# Fitting a nanobody to Ureaplasma UU142

The site on UU142, a UPF0122 protein from Ureaplasma, poses a mixed chemical problem. Its helices set leucines and aromatic rings among lysines, an arginine and several acids. A binder has to cover the greasy surface while leaving nearby charges with either a partner or access to water.

The target sequence is: MLNKNKRWYLIALYDIYQGLLTTKQCEYFNLHYFKDLSFSEIAELKEISKSAISDCLNKVCDQLLKYEQALLIYEKNKKRNDLYTLINDSELVKKLKDI

The starting nanobody is: EVQLVESGGGLVQPGGSLTLSCAASGSTRTFFAMAWYRQAPGKKRELVAEINVGGSTNYMDSVKGRFTISRDNAKNSVYLQMNSLRAEDTAVYYCAAVQINDGGEFETHWGQGTLVTVSS

A model of the two together, with the target as the first chain:
């Protein structure tokens, strides 16, 4: 069974790192992961081969994982958010989240 | 082709320690996550520990504080340090690695398993 948490994590990385991807890469990612089109459906819609979609999206997903391995933005945000639960000052927490 | 090879299983006394290792080969793509599962006789396979590409971990409740999962990206390897072992930890331990397959779906690859026996 595909775990919802794994798909959610990939989407979270995309939200962080999508500015490092090309417009075409983002378009294909959005069609598959947000619009729920299969690779075959995207291939028909865009009039390209299924293998071209697969190659592009697998490269995108691999790049997102490599960005997180190097930059750790998701992991550090998670650690900061855990610490924020220990702070009783909601205005300070709001300011910390904006950094 | 992805291949996962576990090692480090064996017989140990209660309270003892073992380190499980798993090396992955046969893929040029980054593994989304690596994990350890276990299956005791007559029971369902269950997730023991999981580690994501960023180092975030998840543990089943009964092993928290006793087991530690770690990952070596350079070696494509995952480890499970098991301390304070108990009889109920006796199981076959399976390494798992998660990739996104050619169809865009998450796919889990499995090792053959390594037996851990905790007994006096």

Residues are numbered sequentially along each chain, not by an antibody scheme. Every structure here, and every gain, loss or tie, is computed rather than measured.

At the start, binder F32 and V53 lie against target Y9 and L65. Binder E50 forms a salt bridge with target K6, binder T30 hydrogen-bonds to target D62, and CDR3 reaches from target K6 to S54. Each variant is built on the baseline, the best design so far.

## N101Q

What does lengthening this CDR3 amide do? N101Q is predicted to diminish binding, so the baseline stays. Binder N101 only grazes target N58, and the variant has no reliable pose, so the contacts leave the loss unexplained.

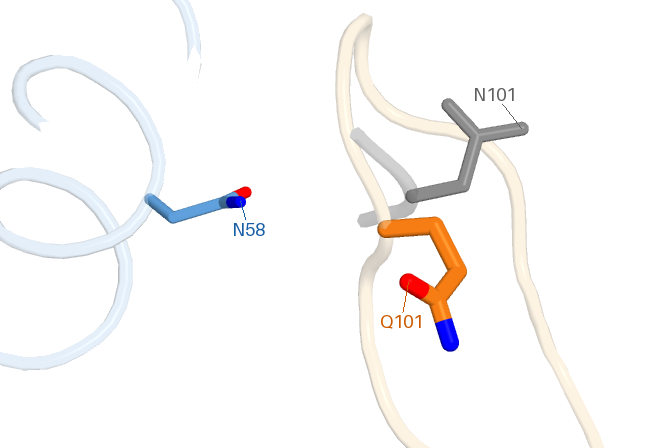
N101Q beside target N58, with the old side chain gray, the new one orange and target residues blue. Dashes in these pictures mark polar contacts in a single prediction; the discussion ignores those that don't recur across predictions.

## G104Y

How does a tyrosine fare in CDR3? G104Y is disfavored by the calculation and is dropped. The glycine lightly brushes target H32, Y33 and F39, while the variant cannot be placed with confidence. The ring may be too bulky for this part of the loop.

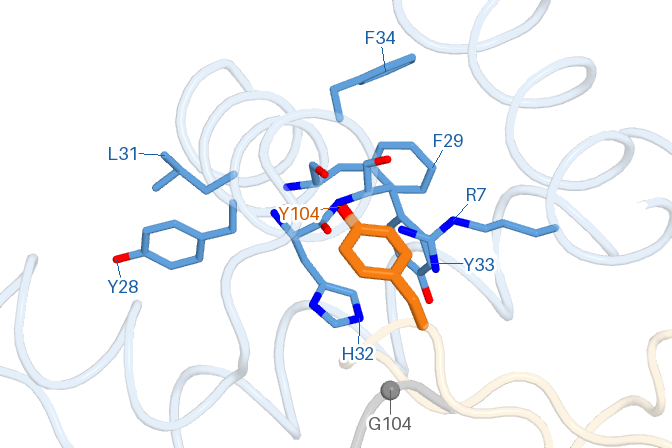
G104Y laid onto the earlier pose, with target residues including H32, Y33 and F34.

## F32I

What happens when a CDR1 ring becomes a branched aliphatic chain? F32I is predicted to boost binding greatly and becomes the baseline. Isoleucine keeps the phenylalanine's contacts with target K6, Y9 and L65 and also reaches L10. Both side chains are hydrophobic, so the gain plausibly comes from shape, with the smaller one settling better among the target's leucines.

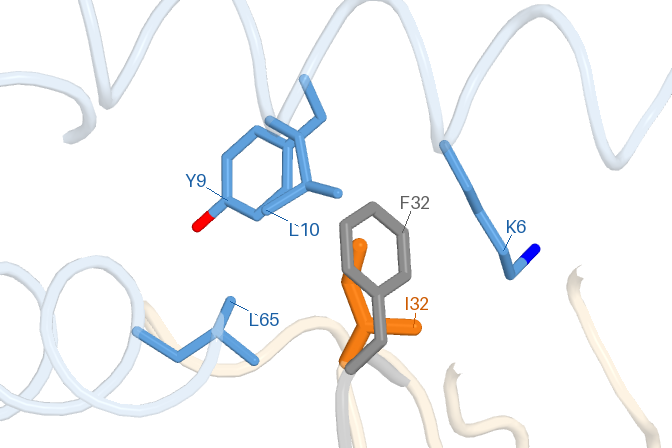
F32I with target K6, Y9, L10 and L65.

## D102I, G103K and G104Y

What comes of rewriting three adjacent CDR3 residues? With D102I, G103K and G104Y, predicted affinity is much lower, and none is kept.

Binder D102 makes a backbone hydrogen bond to target S54, whereas I102 makes one to target N58 and lies against F39, L57 and N58. Binder K103 barely engages, and Y104 finds no stable partner. In CDR2, N52 loses target Y9 and V53 loses target E68. The local packing may come at the expense of fit elsewhere, though no single change can be blamed.

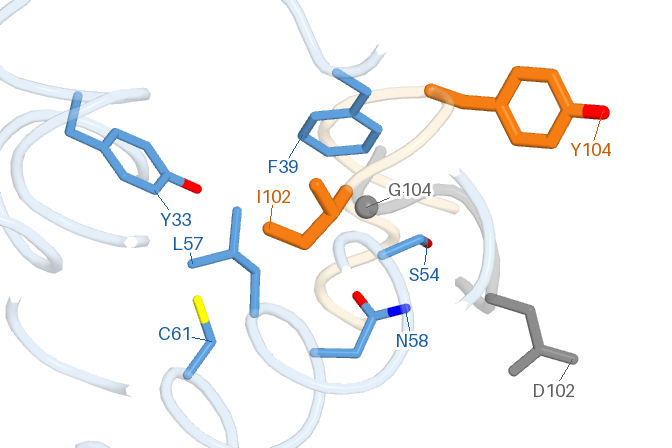
D102I and G104Y, with the old binder laid onto the new pose, near target F39, S54, L57 and N58.

## G103D

How does an acid do at CDR3 position 103? G103D is predicted to be beneficial and joins the baseline. Where glycine only skims target F39, aspartate forms a salt bridge with target K50. The likely benefit is that a nearly idle position now pairs with an opposite charge.

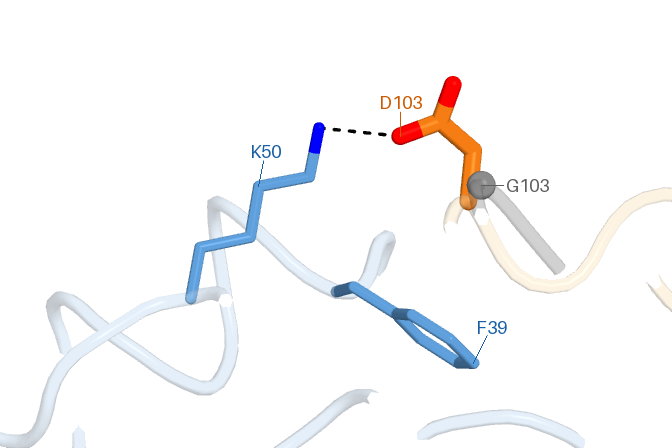
G103D with target F39 and K50.

## N52E

How does an acid do at CDR2 position 52? The N52E variant is predicted to bind far more weakly and is set aside.

Like asparagine, glutamate rests on target Y9, and it adds a salt bridge to target K6. Its neighbors rearrange, however: binder V98 leaves target K6 for L2, binder E50 also meets that leucine, and binder A33 meets the lysine. Since E50 already pairs with target K6 in the baseline, a second long acid may disturb more than it adds.

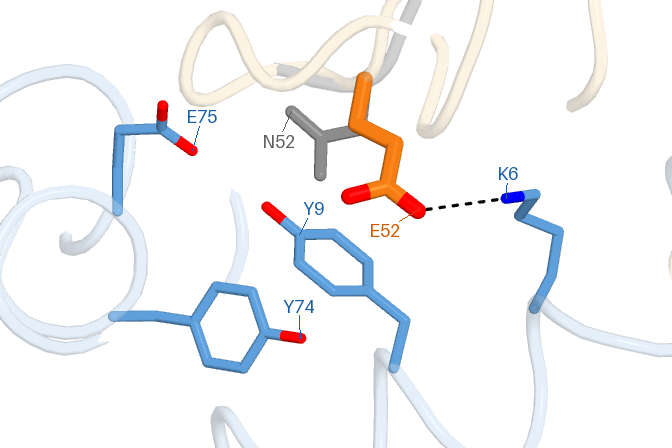
N52E with target K6, Y9, Y74 and E75.

## E50S

What if the CDR2 glutamate becomes a small, neutral residue? E50S is predicted to be strongly deleterious, so E50 stays. The variant has no dependable pose. Serine has neither the charge nor the reach to replace the salt bridge with target K6, which suggests that this pair helps anchor the binder.

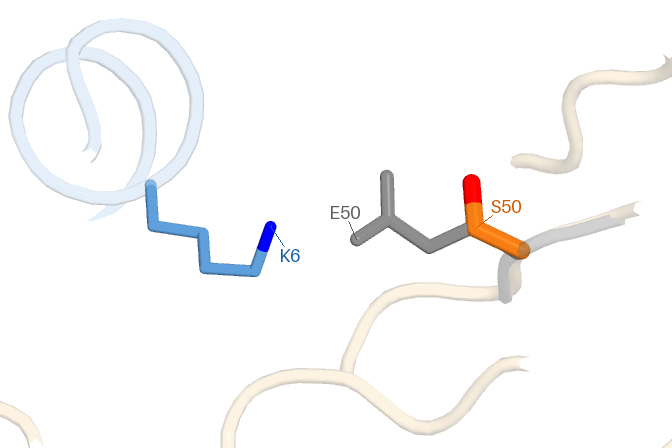
E50S laid onto the earlier pose, beside target K6.

## T30D, N52S and F106I

What follows from one change in each CDR? Together, T30D, N52S and F106I are predicted to diminish binding sharply, and the baseline stands.

In the baseline, binder T30 hydrogen-bonds to target D62 and touches L65, binder N52 meets target Y9, and binder F106 covers target N3, K6 and R7. The variant's placement is uncertain. An aspartate facing target D62 could be repelled, but the three effects cannot be separated.

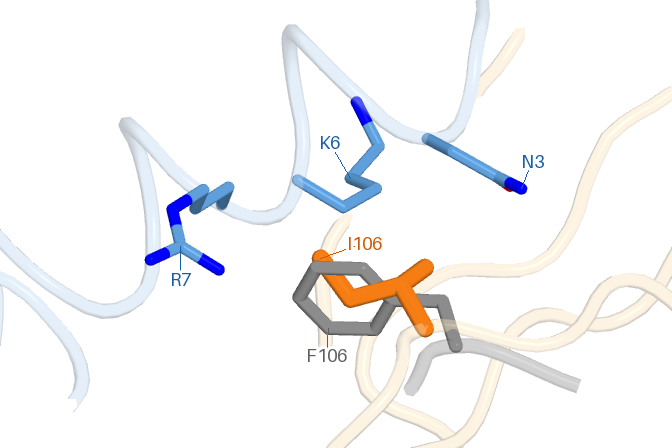
F106I with target N3, K6 and R7.

## G54Q

What does adding a side chain at CDR2 position 54 do? G54Q is heavily disfavored by the calculation and is discarded. The glycine sits lightly against target Y9, E68, L72 and E75, and no trustworthy pose emerges with glutamine. Space may be tight, or the loop may need glycine's flexible backbone.

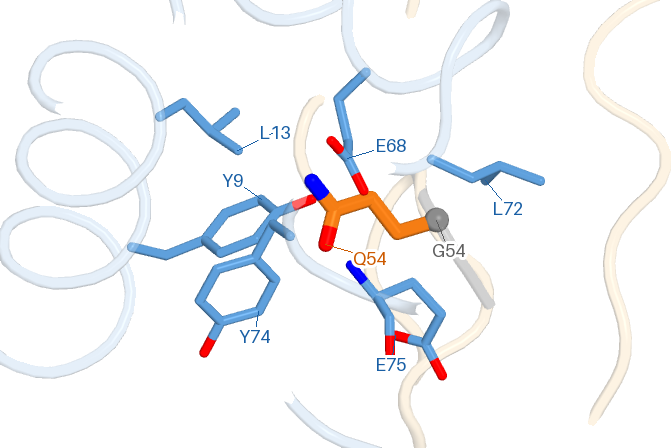
G54Q laid onto the earlier pose, near target Y9, E68, L72 and E75.

## A33S, N52D and S56G

How do three modest changes across CDR1 and CDR2 add up? With A33S, N52D and S56G, predicted affinity is higher, and all three enter the baseline.

Binder S33, like alanine, only grazes target K6. Binder D52 stays on target Y9 but brings its charge near target E75, another acid. Binder G56 gives up serine's hydrogen bond to target K78, and binder G104 loses a backbone hydrogen bond to target H32. These contacts do not explain the gain, and no one change can claim it.

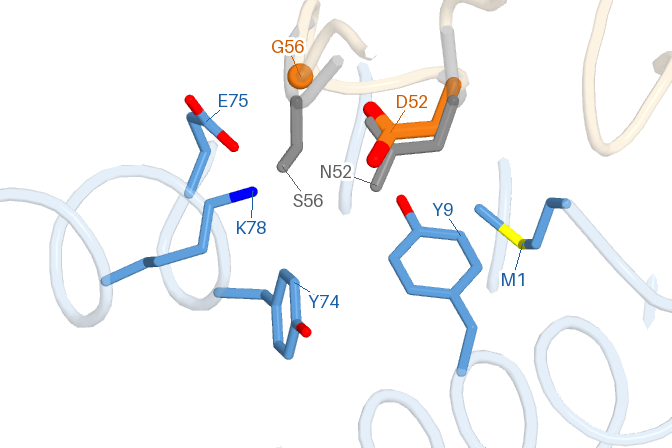
N52D and S56G with target residues including Y9, E75 and K78.

## E50D, N101Q and D103Y

What about a shorter CDR2 acid alongside two CDR3 changes? The combination of E50D, N101Q and D103Y is predicted to bind much more weakly and is not kept.

No reliable pose is found. Binder E50 normally engages target M1 and K6, which aspartate may struggle to reach, and tyrosine cannot reproduce binder D103's salt bridge to target K50. N101Q is already disfavored alone, so all three could contribute.

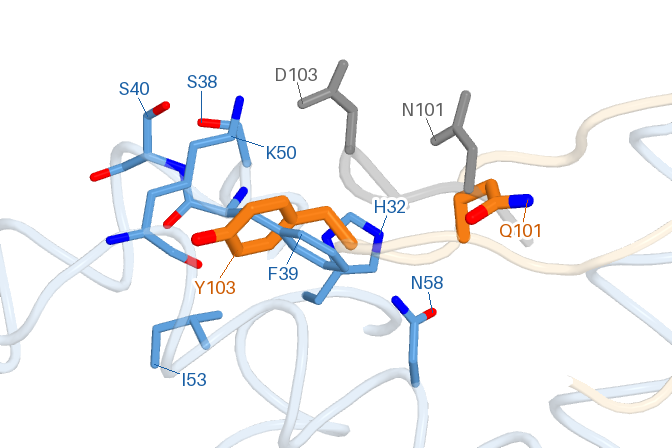
D103Y and N101Q laid onto the earlier pose, near target F39, K50 and N58.

## V53M

How does a longer hydrophobic side chain fare in CDR2? V53M is predicted to be strongly deleterious, and valine stays. Valine nestles among target Y9, L65, E68 and Q69, while methionine retains only L65 and Q69. Binder S33 gains packing against target K6, but that apparently cannot make up for losing valine's compact fit.

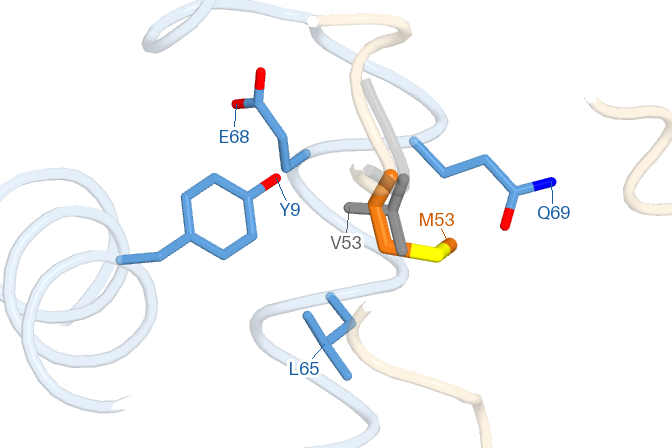
V53M with target Y9, L65, E68 and Q69.

## F106H

What does a polar ring do at CDR3 position 106? Predicted affinity is lower with F106H, so the baseline is unchanged.

Phenylalanine lies across target N3, K6 and R7. Histidine instead touches target N5, R7, L10 and Y33, hydrogen-bonding to Y33 and the N5 backbone. Contacts also appear elsewhere, including binder Y37 against target L2. The nonpolar ring's cover over the carbon chain of target K6 may be worth more than these additions.

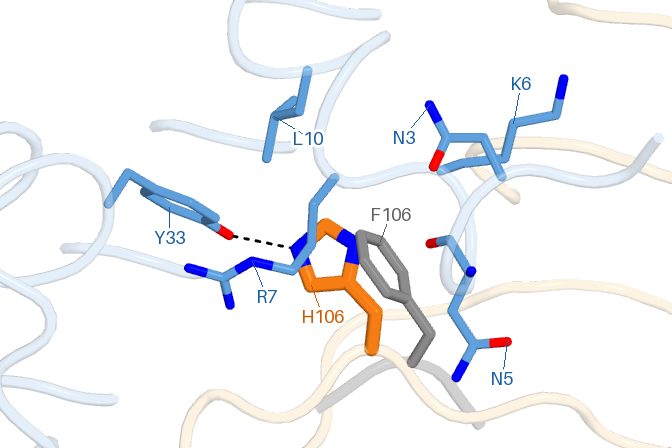
F106H with target N3, N5, K6, R7, L10 and Y33.

## G104T

How does threonine fare at CDR3 position 104? G104T is predicted to be roughly neutral, and the baseline keeps glycine.

In place of glycine's glancing contacts, threonine hydrogen-bonds to target H32 and rests against F39 and L57. Binder R29 and D102 gain hydrogen bonds to target N58, and binder I100 meets target L10. However, binder D103 loses its salt bridge to target K50, so the gains and the loss may cancel.

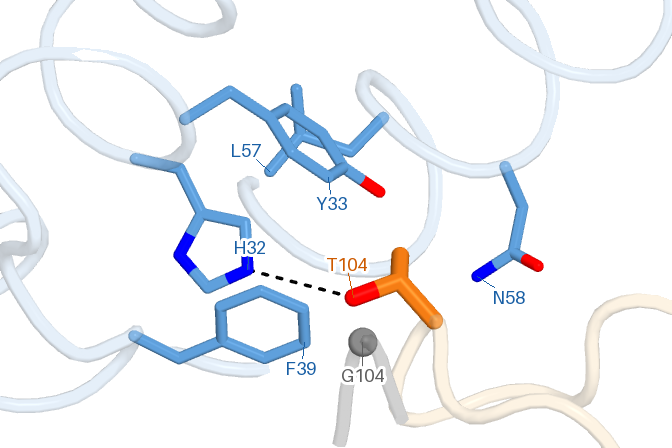
G104T with target H32, Y33, F39, L57 and N58.

## E50W

What if the CDR2 glutamate becomes a large aromatic residue? E50W is predicted to diminish binding greatly and is dropped.

Tryptophan leans on target L2, giving up glutamate's contacts with target M1 and its salt bridge to K6. Binder D52 now pairs with that lysine, while binder T30 loses its hydrogen bonds to target D62. As with N52E, a salt bridge from position 52 seems a poor substitute for the original arrangement.

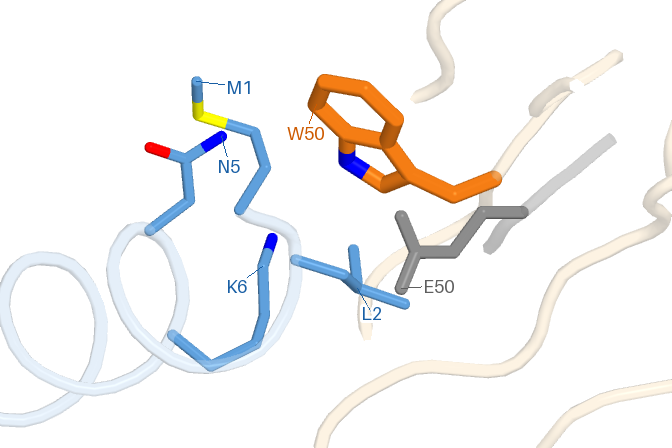
E50W with target M1, L2, N5 and K6.

## V53W

What does tryptophan do at CDR2 position 53? V53W is strongly disfavored by the calculation, and valine again stays.

Tryptophan touches target L65 and Q69 and hydrogen-bonds to the latter, but like methionine it loses target Y9 and E68. Binder N73, in the framework, also leaves target Q69, and binder T30 loses its backbone hydrogen bond to target D62. Both larger residues seem to fit this spot poorly.

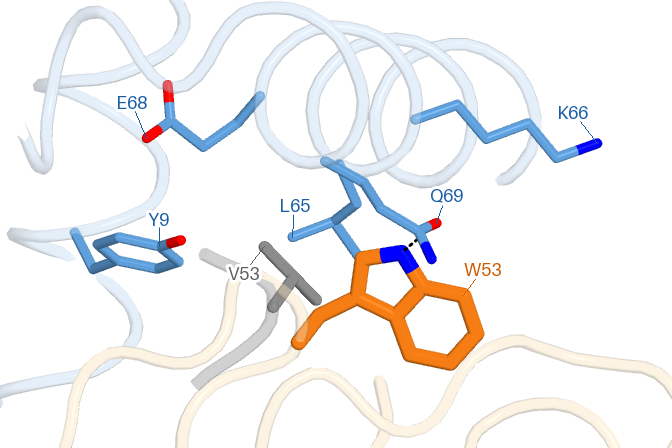
V53W with target Y9, L65, K66, E68 and Q69.

## The resulting design

The best design overall carries F32I, A33S, N52D, S56G and G103D. It is predicted to bind far more tightly than the start, and its interface is modelled with confidence.

Its sequence is: EVQLVESGGGLVQPGGSLTLSCAASGSTRTFISMAWYRQAPGKKRELVAEIDVGGGTNYMDSVKGRFTISRDNAKNSVYLQMNSLRAEDTAVYYCAAVQINDDGEFETHWGQGTLVTVSS

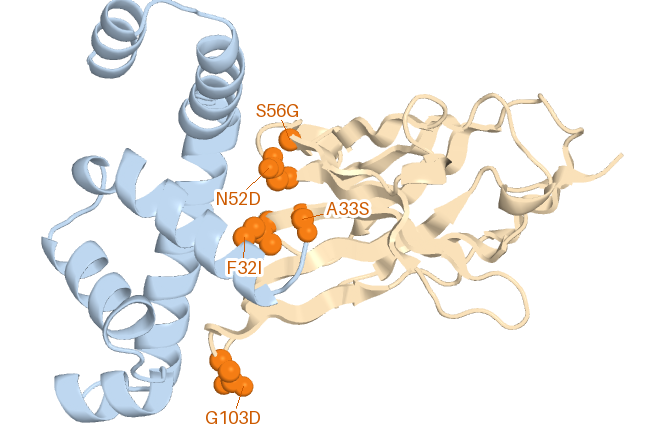
The final complex, with the target pale blue, the binder pale orange and side chains that differ from the start as orange spheres.

## What this target wants from a binder

The predictions favor compact, branched hydrophobic residues against target Y9 and L65, supplied here by binder I32 and V53. Around target K6, they favor glutamate at binder position 50 to pair with the charge and phenylalanine at 106 to lie along the side chain. Aspartate at binder position 103 adds a salt bridge to target K50. Binder T30 hydrogen-bonds to target D62 in the final model, though it is never changed alone, and binder S33, D52 and G56 are supported only as a set.

On the binder, the calculations disfavor larger residues at 53, glutamine at 54 or 101, tyrosine at 104, glutamate at 52 and removal of the acid at 50. Several variants gain a hydrogen bond or salt bridge and still lose predicted affinity, so each new contact has to be weighed against those it displaces.